# Fitting a minibinder to an actinomycete N-acetyltransferase

This site on an Actinomycetes N-acetyltransferase mixes charged side chains and exposed backbone groups with aromatic and aliphatic surfaces. A binder has to cover the oily patches while replacing the water it strips from the polar ones. Every structure and outcome here is computed, with no input from binding experiments.

Target: MTDTRTWRLEAATPDAAPEIHGLRERLADWLHEKGIQQWPRGEVTLDRIASEIERAEWHCVRLPELGVVAGMRVLWSDPDFWGEDTTPAVYVHGLMVDRSMARTGMGTFLLESAADLGRAAGVDTLRLDCAESNDVLRSYYAAHGFREVGRHVVRGLFPVTLFERLIDRNAATSPR

Starting binder, 67 residues: DIKILEFYYDKENGLYVASLYTPNPDSDKYTLYNLIFFDGEWRIVFYNPNWDPDKDGEYDDGYLFIF

Co-folded model of the target and the binder:
């Protein structure tokens, strides 16, 4: 087992934009090959990711020799999906793990890192969404303590399930 | 015996990617390997000697595309 203690979440810098965009495009291609309905290739441009990095919205994990192998977009409001909700929360979009790191626990590391960011910012709720039709991902979030709390139809055509989880106040510290 | 979970070509990086598992002779578990084929050889990028295929859905599959 690779030692997961070497994984570090870092805020993305502008020079990471091509790697983050490439990871999204590779995963879009992989999802298409598997017949999984998700975002099409090319839906999110390099320029859009670069702009989101300039707003400090992206975080990633780099490994020696492999480069950026994981990433996520972290927001503090999400009205397009959650409406005018005033709940203090951290929102995750674009959660991505390279296929070479599948089944390593990297997805859990990203989610716990998002919870750590929320905790540091003084919010106690972590929120995300996935396609209503993606039973595997819905089961994955349920297994990680998320509960379904709503539904939204993106652009009137694409239903997503809304999830939230309480941020465990002691999850990031050693047992005492 | 080797069980293959995934094998595909990553055209963006020009390499093959594989995930597989095999019995662990020292336990009732399996060893999971994630491999890449680069520069003429397969290289291990991750392994877990305590893999339980019945709990595969509890590990990250790397397709956490969220809007």
């Amino acid at each position: 087992m690779t030692d997961t203690r070497t994984w570090r979440l870092e805020a993305a810098t502008p020079d990471a934009a091509p790697e983050i965009h490439g990871l999204r495009e590779r995963l879009a291609d992989w999802l298409h090959e598997k017949g999984i309905q998700q975002w099409p290739r090319g839906e999110v441009t390099l320029d859009r990711i670069a702009s989101e990095i300039e707003r400090a919205e992206w975080h990633c994990v780099r490994l020696p020799e492999l480069g950026v192998v994981a990433g996520m977009r972290v927001l503090w409001s999400d009205p397009d999906f959650w409406g005018e909700d005033t709940t203090p929360a951290v929102y995750v979009h674009g959660l991505m793990v390279d296929r070479s790191m599948a089944r390593t626990g990297m997805g859990t590391f990203l989610l716990e890192s998002a919870a750590d960011l929320g905790r540091a910012a003084g919010v106690d709720t972590l929120r995300l969404d996935c396609a209503e039709s993606n039973d595997v991902l819905r089961s994955y979030y349920a297994a990680h303590g998320f509960r379904e709390v709503g539904r939204h139809v993106v652009r009137g055509l694409f239903p997503v399930t809304l999830f939230e989880r309480l941020i465990d106040r002691n999850a990031a510290t050693s047992p005492r | 015996d080797i069980k293959i979970l995934e094998f595909y070509y990553d055209k963006e990086n020009g390499l093959y990617v594989a995930s597989l598992y095999t019995p662990n002779p020292d336990s009732d578990k399996y060893t999971l390997y994630n491999l890449i084929f680069f520069d003429g050889e397969w290289r291990i990028v991750f392994y877990n000697p305590n893999w339980d295929p019945d709990k595969d859905g509890e590990y990250d599959d790397g397709y956490l595309f969220i809007f």

Each mutant is made from and compared with the parent, the best design so far. Swaps are always in the binder.

## The first strand and the tail

Q: Binder Glu6 forms a salt bridge with target Arg99 and both touches and hydrogen-bonds to Trp30. What does E6L do?

A: Predicted binding is greatly reduced, and the model finds no reliable placement for the binder. Leucine cannot pair with arginine, so the lost charge is a likely cause.

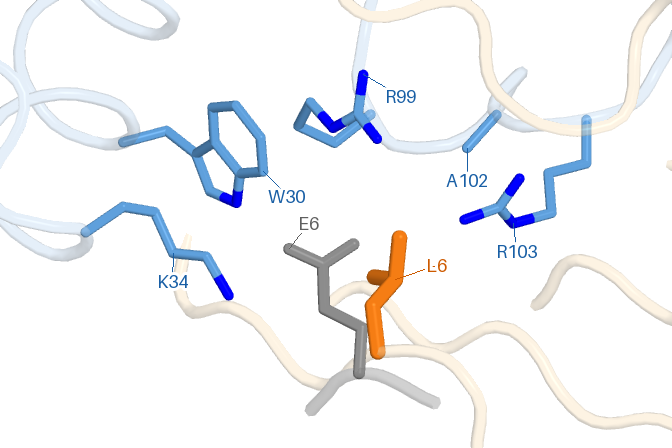
E6L, with the old side chain gray, the new one orange, and target residues including Trp30 and Arg99 blue. In every panel, a dashed line is a polar contact in that particular model; the discussion ignores those that don't recur across predictions.

Q: Binder Asn48 has no lasting contact, while Tyr63 lies against target Trp30, Leu31 and Val136. How does N48W with Y63K fare?

A: The mutant is far less likely to bind, by the model. Its placement is uncertain. Lysine probably suits that hydrophobic patch poorly, but the added tryptophan could also be responsible.

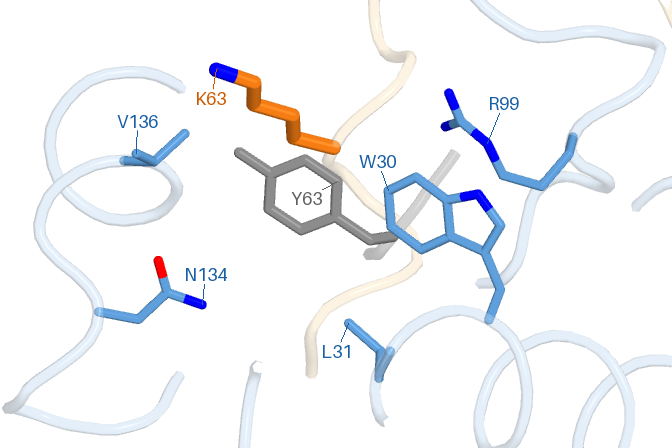
Y63K near target Trp30, Leu31 and Val136.

## The fourth strand and the loops beyond it

Q: Binder Phe46 rests on target Thr2 and Thr104, and Phe65 on target Leu27 and Leu31. What follows from F46L with F65L?

A: This is a much poorer predicted binder, without a dependable bound structure. Leucine stays hydrophobic but offers less surface than a ring, which might matter at either position.

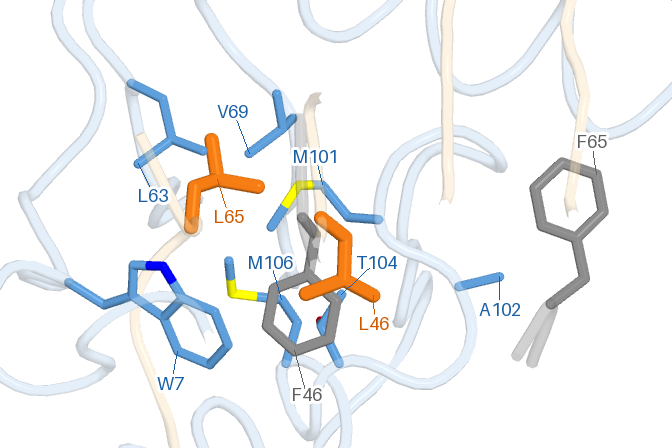
F65L and F46L overlaid on the parent's pose, with target Trp7, Thr104 and Met106.

Q: What if F46L comes with G62A, at a binder glycine that only grazes target Leu27, Val97 and Arg99?

A: The mutant is far inferior by the score and cannot be placed reliably. Suspicion falls on the recurring F46L, although alanine could also restrict the tail's backbone.

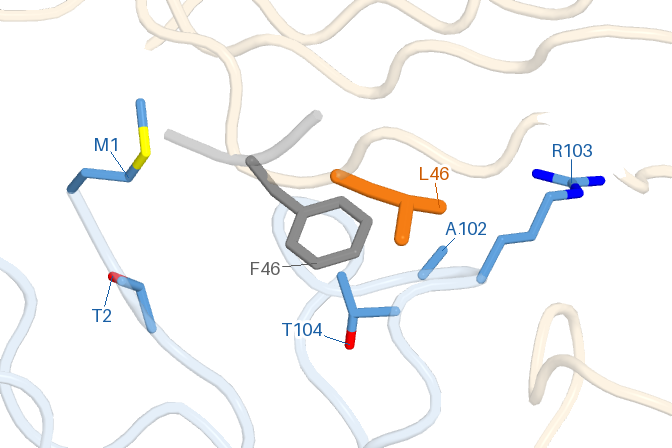
F46L beside target Met1, Thr2 and Thr104.

Q: Binder Trp51 brushes target Arg103. Binder Asp60 touches target Val97 and Gly107 and shares a backbone hydrogen bond with Arg103. What do W51F and D60K do?

A: The mutant is expected to be a weaker binder. Its contacts are uncertain, but a positive charge near arginine is plausibly unfavorable. Neither swap is tested alone.

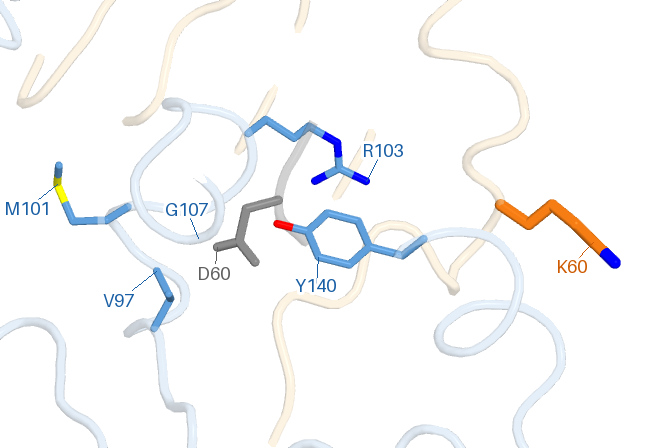
D60K overlaid on the parent's pose, near target Val97, Arg103 and Gly107.

Q: How does W51F fare with F65L, which replaces the ring lying against target Leu27 and Leu31?

A: Predicted binding is essentially unchanged, and the parent stays. Binder Phe51 makes no lasting contact, Leu65 meets target Val92, Leu95 and Tyr141, and binder Asp60 gains salt bridges to target Arg99 and Arg103. The tail seems able to find other hydrophobic partners.

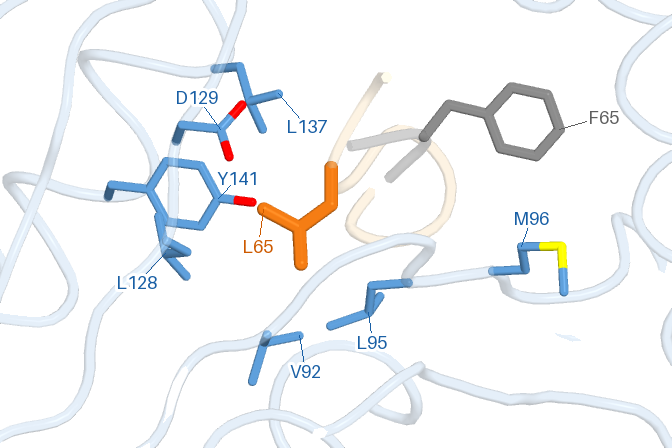
F65L among target Val92, Leu95 and Tyr141.

## The sheet facing target Ser100 to Arg103

Q: Binder Leu32 leans on target Arg103, while Phe38 has no regular partner. What comes of L32Y with F38K?

A: Predicted binding is improved, and this mutant becomes the parent. Tyr32 keeps the Arg103 contact and hydrogen-bonds to the backbone of target Ala102, while Lys38 stays uninvolved. Elsewhere, binder Asp60 gains a salt bridge to target Arg99, and binder Asp56 loses its bridge to Arg103. The tyrosine hydroxyl is a plausible explanation, though the swaps cannot be separated.

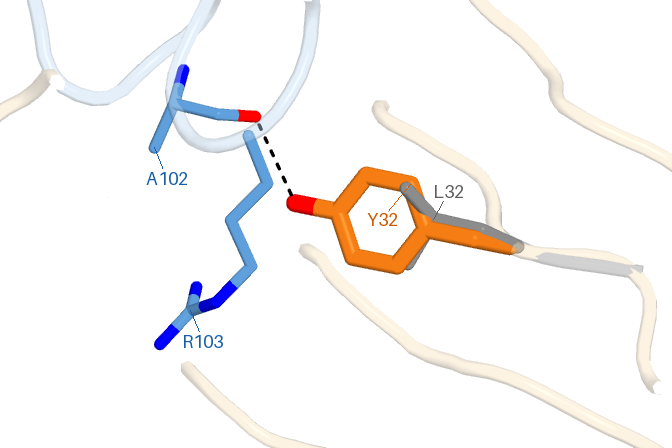
L32Y beside target Ala102 and Arg103.

Q: With binder Tyr32 engaging target Ala102 and Arg103, what does Y32W do?

A: The model makes binding far less likely and settles on no convincing complex. Tryptophan is bulkier and, like leucine, lacks the hydroxyl, so the position appears to favor tyrosine's particular shape and hydrogen bond.

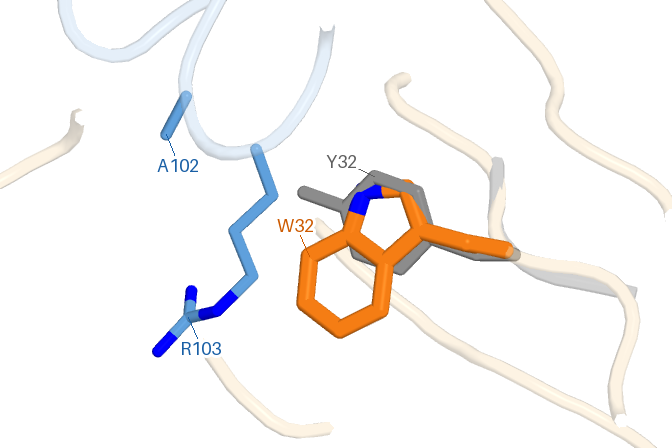
Y32W beside target Ala102 and Arg103.

Q: Binder Leu5 touches target Arg103, and in this parent Phe65 lies on target Gln38, Trp39 and Phe158. What about L5Y with F65L?

A: Predicted binding is sharply reduced, and no trustworthy contacts emerge. The earlier tolerance of F65L suggests crowding by Tyr5, but Phe65 now has different neighbors and may matter more.

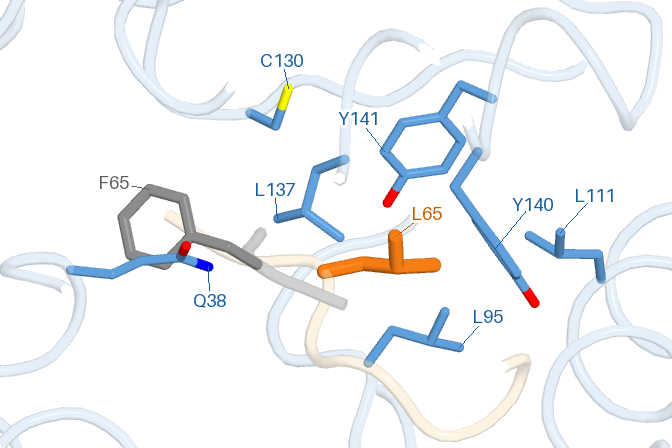
F65L with target Gln38, Leu95 and Tyr141.

Q: Binder Ser19, on the second strand, scarcely reaches target Arg103. What does S19L change?

A: The mutant is expected to be a stronger binder and becomes the parent. Leu19 sits against target Ser100, probably filling space that serine leaves open. Binder Phe46 gains contact with target Trp7, and binder Glu6 trades its hydrogen bond with target Trp30 for a salt bridge with Arg103.

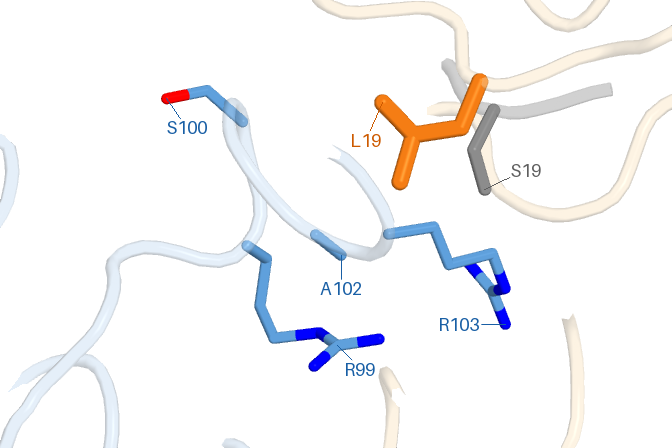
S19L near target Ser100 and Arg103.

## The tail and the edges of the sheet

Q: Binder Ile36 contacts target Glu65, and Gly62 now has no consistent partner. How do I36H and G62T fare?

A: By the score, the mutant is far inferior. Its bound arrangement is unresolved, so contacts offer no explanation. Threonine may hinder a bend that glycine allows, or histidine may fit less well than isoleucine.

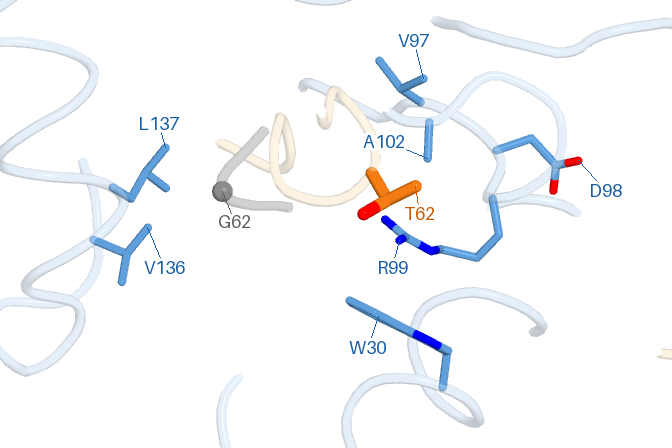
G62T overlaid on the parent's pose, near target Trp30, Val97 and Arg99.

Q: Binder Tyr63 now skims target Leu137, and Leu64 skims target Leu95 and Met96. What do Y63F and L64I do?

A: Predicted binding is about the same, so neither swap is kept. Phe63 meets target Trp30, Ile36 and Val136, while Ile64 meets target Leu95, Gly107, Leu137 and Tyr140. Both preserve hydrophobic character, which may explain the tolerance, but the added contacts bring no clear gain.

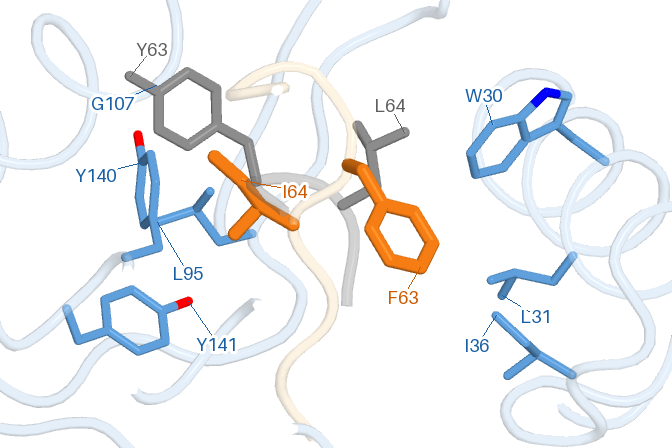
L64I and Y63F among target Trp30, Ile36, Leu95 and Tyr140.

Q: Binder Asn48 still lacks a steady partner, and Tyr63 lightly touches target Leu137. What results from N48W with Y63Q?

A: The result is a much poorer predicted binder. Trp48 reaches target Asp3, Arg5 and Thr104, Gln63 only grazes Leu137, and binder Glu6 loses its bridge to target Arg103. Position 63 may prefer a ring, but both polar replacements come with N48W, so the cause stays open.

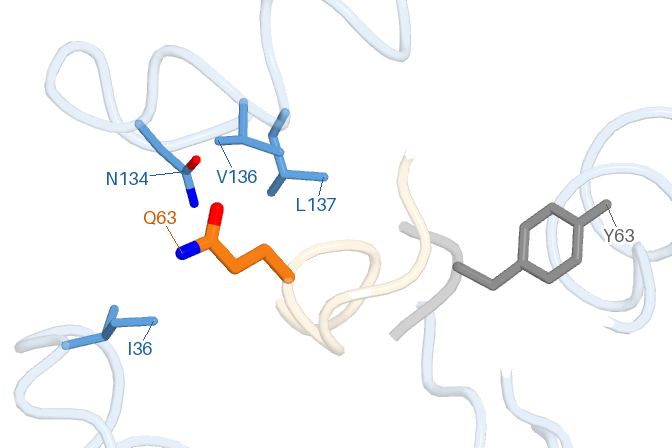
Y63Q, with the parent overlaid on the mutant's pose, near target Ile36, Val136 and Leu137.

## The loop between the first two strands

Q: Binder Asn13 touches target Leu66 and hydrogen-bonds to its backbone, while Leu64 brushes target Leu95 and Met96. What do N13R and L64Y do?

A: Predicted binding is roughly unchanged, and the parent stays. Arg13 hydrogen-bonds to the backbones of target Leu66 and Val68 and pairs with Asp98, but approaches the like-charged Arg26. Tyr64 hardly reaches target Leu137, and binder Phe65 loses contact with target Trp30. Gains and losses may cancel.

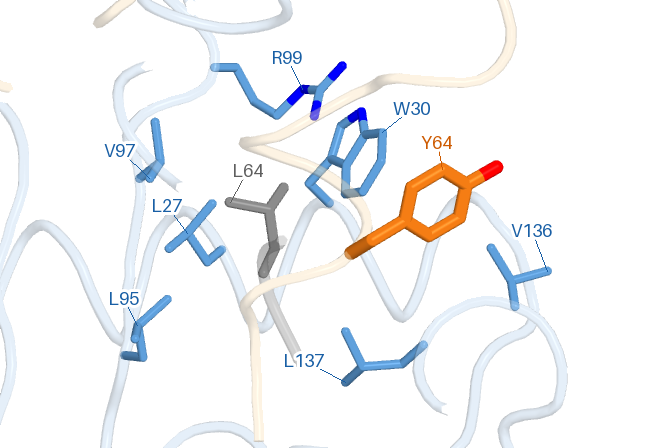
L64Y near target Trp30, Leu95 and Leu137.

Q: Binder Glu12 lies against target Arg26 in a salt bridge, and Asn13 engages target Leu66. How does E12D with N13R fare?

A: The mutant is superior by the score, and both swaps are kept. Asp12 retains the Arg26 bridge, Arg13 again engages target Leu66, Val68 and Asp98, and binder Leu64 gains contact with target Tyr141. The shorter acid may help accommodate the arginine, or L64Y may have masked a benefit of N13R in the previous mutant.

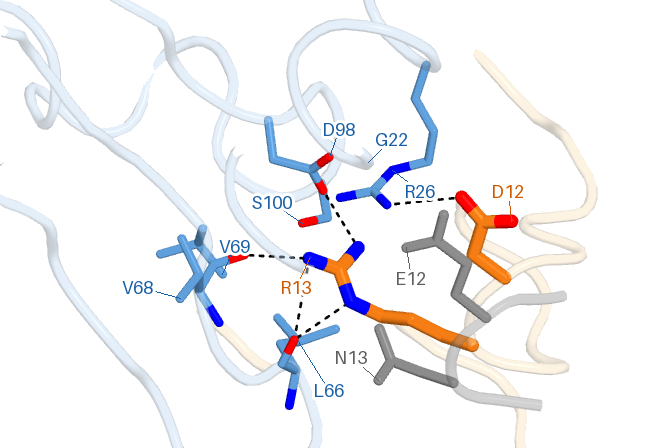
N13R and E12D with target Arg26, Leu66, Val68 and Asp98.

## The whole interface

The best design carries E12D, N13R, S19L, L32Y and F38K. It is a far better predicted binder than the start, with a confidently modelled interface.

Its sequence: DIKILEFYYDKDRGLYVALLYTPNPDSDKYTYYNLIFKDGEWRIVFYNPNWDPDKDGEYDDGYLFIF

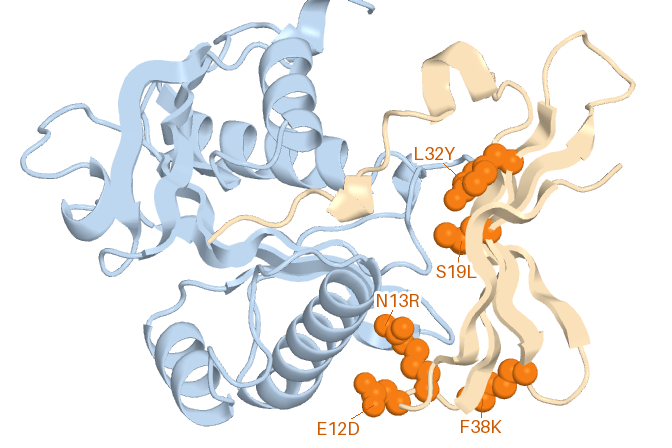
The final complex, with the target pale blue, the binder pale orange, and side chains that differ from the start as orange spheres.

The predictions favor a binder whose sheet fits closely against the target loop from Asp98 to Arg103. Single swaps give the clearest support: glutamate at binder position 6 for Arg99, leucine at 19 for Ser100, and tyrosine at 32 for Arg103 and the Ala102 backbone. Binder Asp12 and Arg13 are favored as a pair, complementing target Arg26 and Asp98.

With less certainty, the predictions favor phenylalanine at binder position 46 against the target's N-terminus, an acid at 60 near its arginines, and glycine at 62. Beyond these, a hydrophobic tail from 63 to 67 covers target Trp30, Leu95, Tyr141 and Phe158 and tolerates some conservative swaps.

The swaps to avoid, by the model, are E6L and Y32W. F46L, L5Y, I36H, N48W, D60K, larger residues at 62, and lysine or glutamine at 63 are also suspect, though each appears only alongside another swap.